Student: How can a small helical binder grip bacterial methylenetetrahydrofolate reductase at a site where greasy leucines and alanines lie among charged side chains?

The target: MTLHETMTNPRRFALLYGTTPPRADAPADRVLGAAARLAQRVAGLPLDGLVVYDVQDETSRTAEPRPFPFLPTLEAPNYGKLLHQLVGKPIITYKCIAAETEATWPGWLDHASRQHGVRYLSLVGLASSRDTRSSLALSRATLLAAAHPAGFVLGGVAIAERHSATRSESQRLIAKARHGCSYFISQAVYDAAPTIQLLSDYVRDCAEQGVTPRRIVLDFVPVGRPQTMSFMRWLGIAIPDATARAILDDAAPLSRSLAICRELLQRILDQPYADQLPLGVAVESVSINRAEIGATIELLHILREVAQERGLLLP

The starting binder: MSPEEQFAAAKKYFDEKILGKGKTINEFAEVMKEIRKKYGGTEAFQMALNYVLKVMDKNKDGEYEDV

Tutor: It must cover nonpolar surface while leaving nearby charges water or a partner. All structures here are computed, and every gain, loss or tie is likewise an estimate, not a measurement.

Student: We begin with binder mutations V52L and K60Q. V52 in helix 3 rests on target L32 and A36, while loop residue K60 has no lasting contact. What happens?

Tutor: By the model, binding becomes far less likely. Leucine touches the same two residues, so its shape may fit poorly, though K60Q could also be responsible. We keep the starting design.

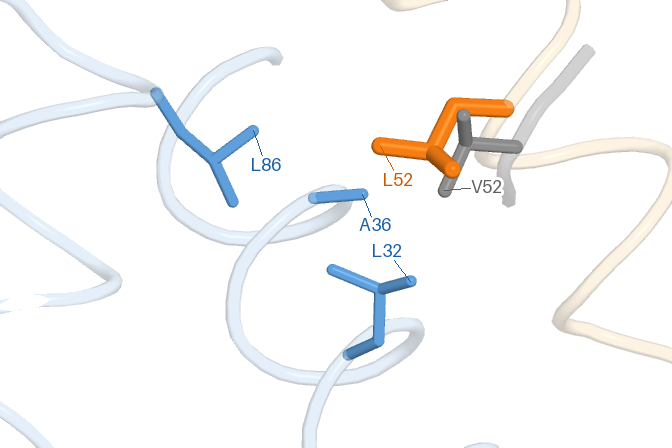
V52L is shown near target L32, A36 and L86, with the old side chain gray, the new orange and the target's residues blue. These views use one predicted model apiece and draw its polar contacts as dashes; only those that persist from model to model count as bonds in the text.

Student: What about M56W and E63Y? M56 in helix 3 meets target D29 and L32, and loop residue E63 grazes target I288.

Tutor: This variant is less likely to bind, by the model, and is dropped. Tryptophan keeps methionine's partners and tyrosine reaches target N289, but the binder shifts, perhaps to accommodate the rings.

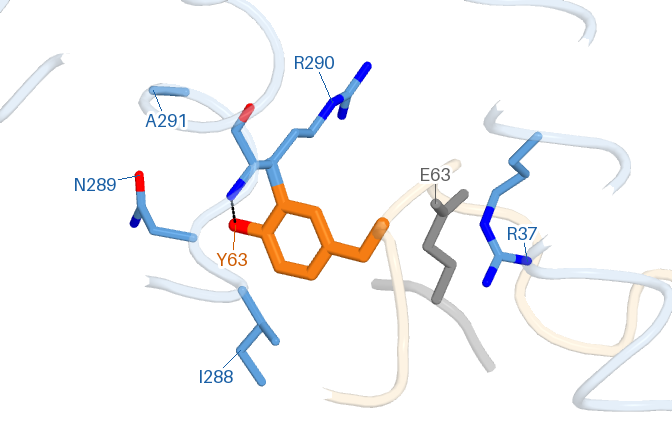
E63Y appears near target R37 and I288 to A291, with the old binder laid onto the new pose.

Student: And A9K, at a helix 1 position with no regular target contact?

Tutor: The model rates it more likely to bind, making it the best design so far. Lysine finds no steady partner either, so contacts don't explain the gain.

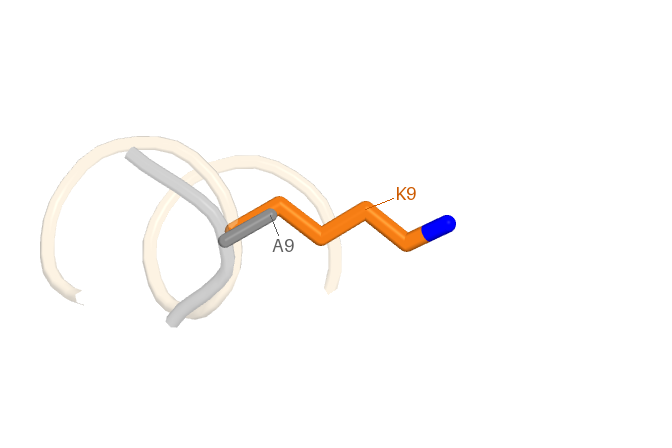
A9K is shown with no target residue close enough to draw.

Student: G20S changes a loop residue that also lacks a steady target partner. How does it fare?

Tutor: Predicted binding is far less likely, so glycine stays. Serine adds no lasting contact. Possibly the loop needs a backbone bend that glycine adopts more easily.

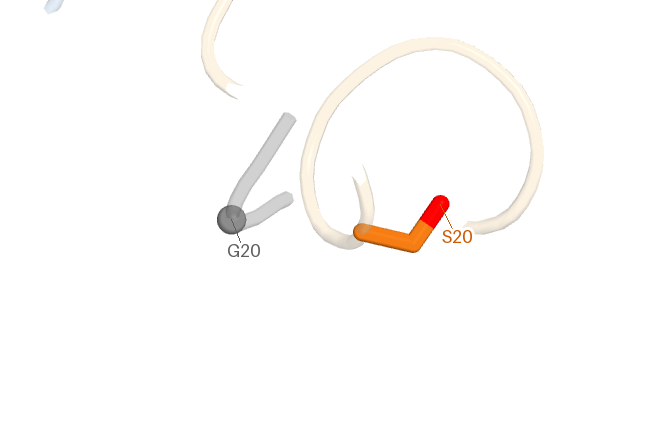
G20S is shown without any target residue in drawing range.

Student: N26 in helix 2 brushes target N78, K81, Q115 and H116. What does N26D do?

Tutor: It leaves binding about as likely, by the model. Aspartate hydrogen-bonds to target H116, but binder K60 now sits near the like charge of target R37, which may offset that. N26 stays.

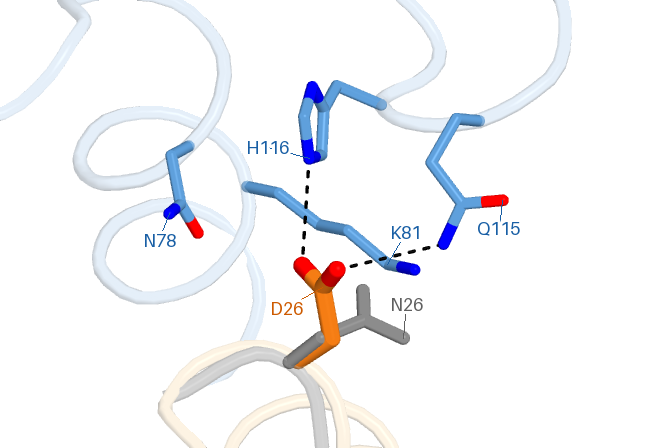
N26D is shown with target N78, K81, Q115 and H116.

Student: How about F45M with G62E? F45 in helix 3 lies against target L86, and loop residue G62 skims target R30.

Tutor: The model finds this pair far less likely to bind, so neither is kept. Methionine only grazes target Q85 and L86, glutamate has no steady partner, and binder V52 loses target A36. Thinner packing or a stiffer loop could be the cause.

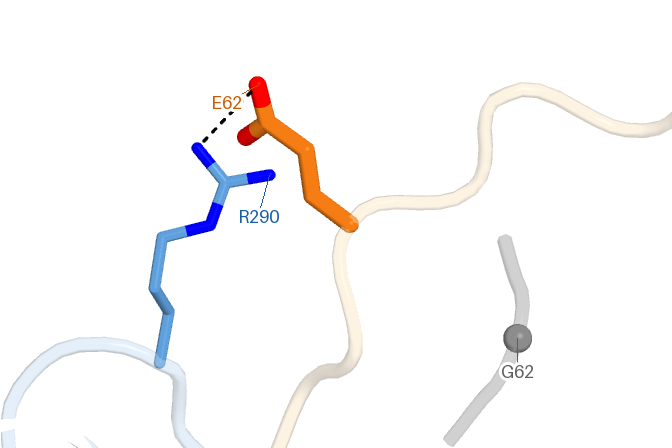
G62E appears near target R290, with the old binder superimposed on the new pose.

Student: The next round combines F14E and Y64E. F14 in helix 1 covers target L32. Loop residue Y64 hydrogen-bonds to target R37 and nestles against it, I288, R290 and I293.

Tutor: Binding is far less likely, by the model, and both are discarded. The binder cannot be placed reliably, so the new contacts are unknown. Replacing rings with charges plausibly spoils nonpolar packing at either site.

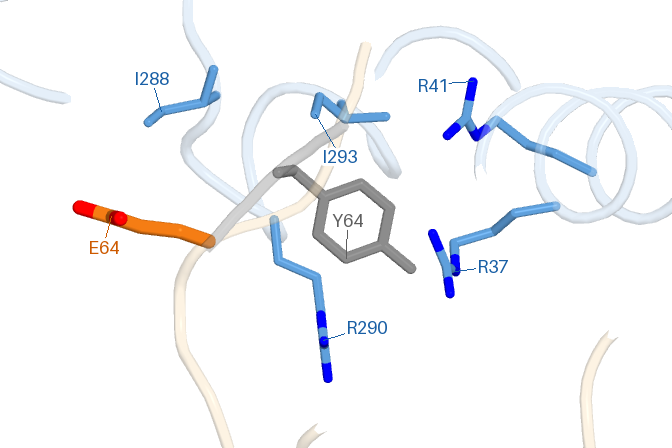
Y64E is shown with target R37, R41, I288, R290 and I293.

Student: What of L49V and M56L in helix 3? L49 contacts target A39 and L86, and M56 contacts target D29 and L32.

Tutor: The modelled chance of binding falls, so both revert. Valine touches target A36 instead, and leucine retains only target L32. Binder V52 loses target A36, and binder D61 its salt bridge to target R30. The shorter side chains may lack reach.

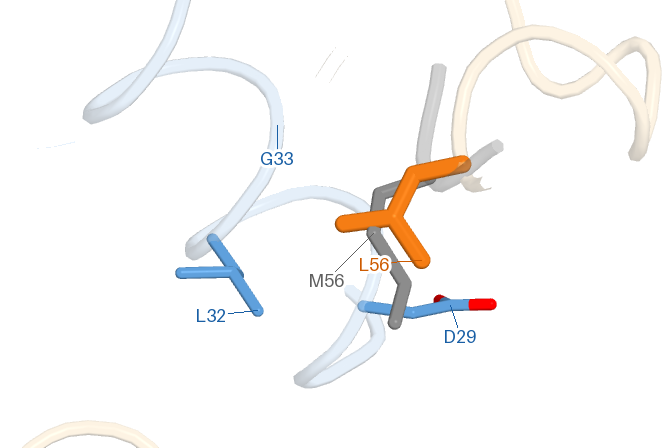
M56L is shown beside target D29, L32 and G33.

Student: And I18L with Y64Q? I18 in helix 1 just reaches target L32, while Y64 lies against target R37, I288, R290 and I293.

Tutor: Less likely to bind, the model says, so neither carries forward. Leucine has no stable contact. Glutamine keeps target I288, and its loop gains backbone hydrogen bonds to target R290, but binder D61 loses its salt bridge. The new bonds may not replace the ring's broad packing.

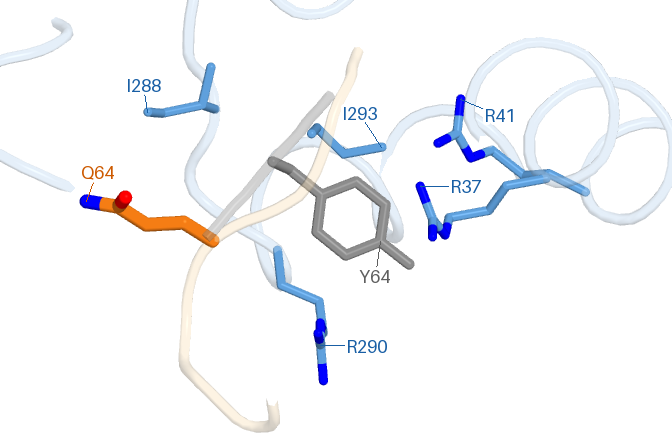
Y64Q is shown among target R37, R41, I288, R290 and I293.

Student: What about V52I and L53A in helix 3? V52 sits on target L32 and A36, and L53 on target R37.

Tutor: Together they make binding more likely, by the model, and join A9K in the best design so far. Isoleucine keeps valine's partners. Alanine meets target A36 and R37, and binder A53 and D57 both gain backbone hydrogen bonds to that arginine, though binder Y64 stops packing against it. A smaller residue may let the helix settle closer, but neither mutation is tested alone.

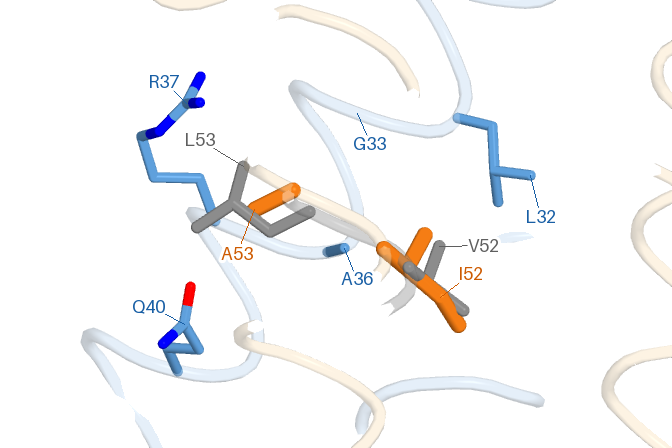
L53A and V52I are shown with target L32, G33, A36, R37 and Q40.

Student: Now F14Y and F28Y. F14 touches target L32, and F28 in helix 2 covers target A28, D29 and L32.

Tutor: That design is predicted to be less likely to bind and is set aside. Both rings keep their partners, and binder Y28 hydrogen-bonds to target D29, but the two backbone bonds to target R37 disappear. Accommodating the hydroxyls may cost more than it returns.

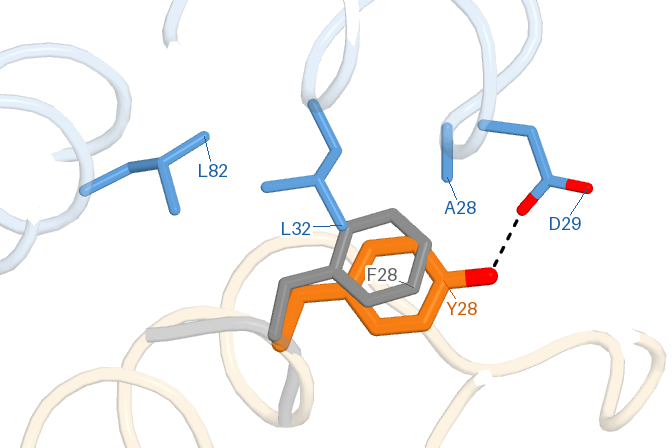
F28Y is shown against target A28, D29, L32 and L82.

Student: How do N26E and A29V fare in helix 2? N26 lightly touches target N78, K81 and H116, and A29 rests on target K81 and L82.

Tutor: They lower the computed likelihood of binding and are dropped. Valine keeps alanine's partners. Binder E26 forms a salt bridge with target K81, but binder E30 loses its own, and binder I25 loses target A28. The pair seems to swap one bridge for another while disturbing packing.

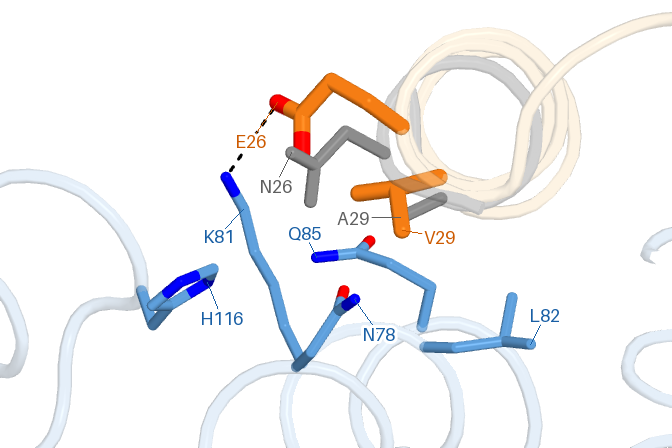
A29V and N26E are shown with target N78, K81, L82, Q85 and H116.

Student: And F28M alone, replacing the ring over target A28, D29 and L32?

Tutor: Binding becomes more likely, by the model, so this mutation is kept. Methionine holds the same three partners, and binder I18 now settles against target L32. A flexible chain may let its neighbors fit better.

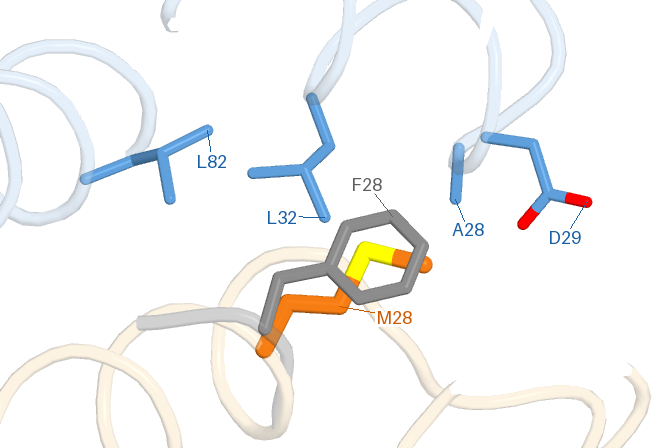
F28M is shown against target A28, D29, L32 and L82.

Student: What about F45Y with D61Y? F45 leans on target L86, and loop residue D61 on target R30.

Tutor: The model sees about the same chance of binding, so neither is adopted. Binder Y45 hydrogen-bonds to target L86's backbone, while binder Y61 hydrogen-bonds to target D25 and touches A26 and R30. Hydrogen bonds to target K81 and Q85 are lost, perhaps cancelling the gains.

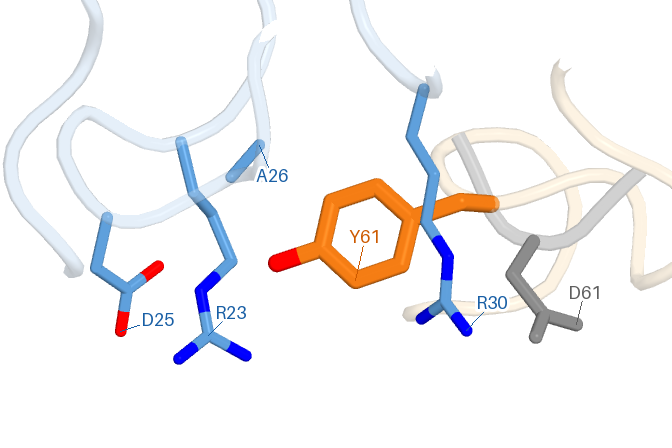
D61Y is shown near target R23, D25, A26 and R30.

Student: Which design comes out best?

Tutor: The one carrying A9K, F28M, V52I and L53A. By the model, it is far more likely to bind than the start, and its interface is confidently predicted.

Its sequence: MSPEEQFAKAKKYFDEKILGKGKTINEMAEVMKEIRKKYGGTEAFQMALNYIAKVMDKNKDGEYEDV

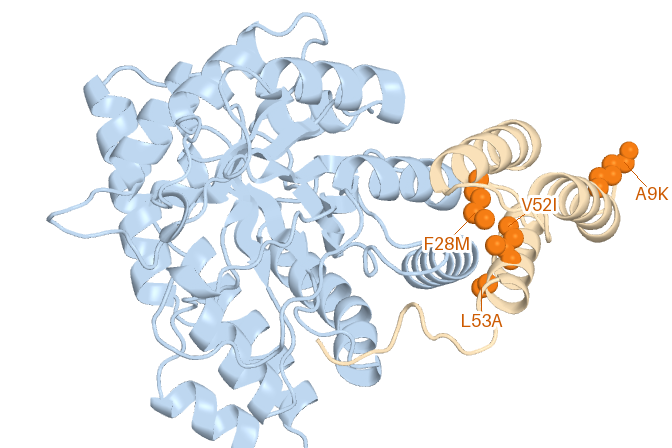
The final complex shows the target pale blue, the binder pale orange and the mutated side chains as orange spheres.

Student: So what does this target want?

Tutor: The predictions favor nonpolar cover for target L32, supplied by binder F14, I18, M28, I52 and M56, and for target L82 and L86, supplied by binder I25, A29, M32, F45 and L49. In the binder, they prefer flexible methionine at 28, isoleucine at 52 paired with small alanine at 53, and probably a ring at 64. Around that core, binder E30 and D57 form salt bridges with target K81 and R37, respectively. Binder K9 and G20 are favored without steady contacts.

They argue against charges at binder positions 14 and 64, shorter chains at 49 and 56, and hydroxyls at 14 and 28, although each warning rests on paired mutations. An added hydrogen bond or salt bridge is not enough to promise a predicted gain, especially when existing contacts are lost.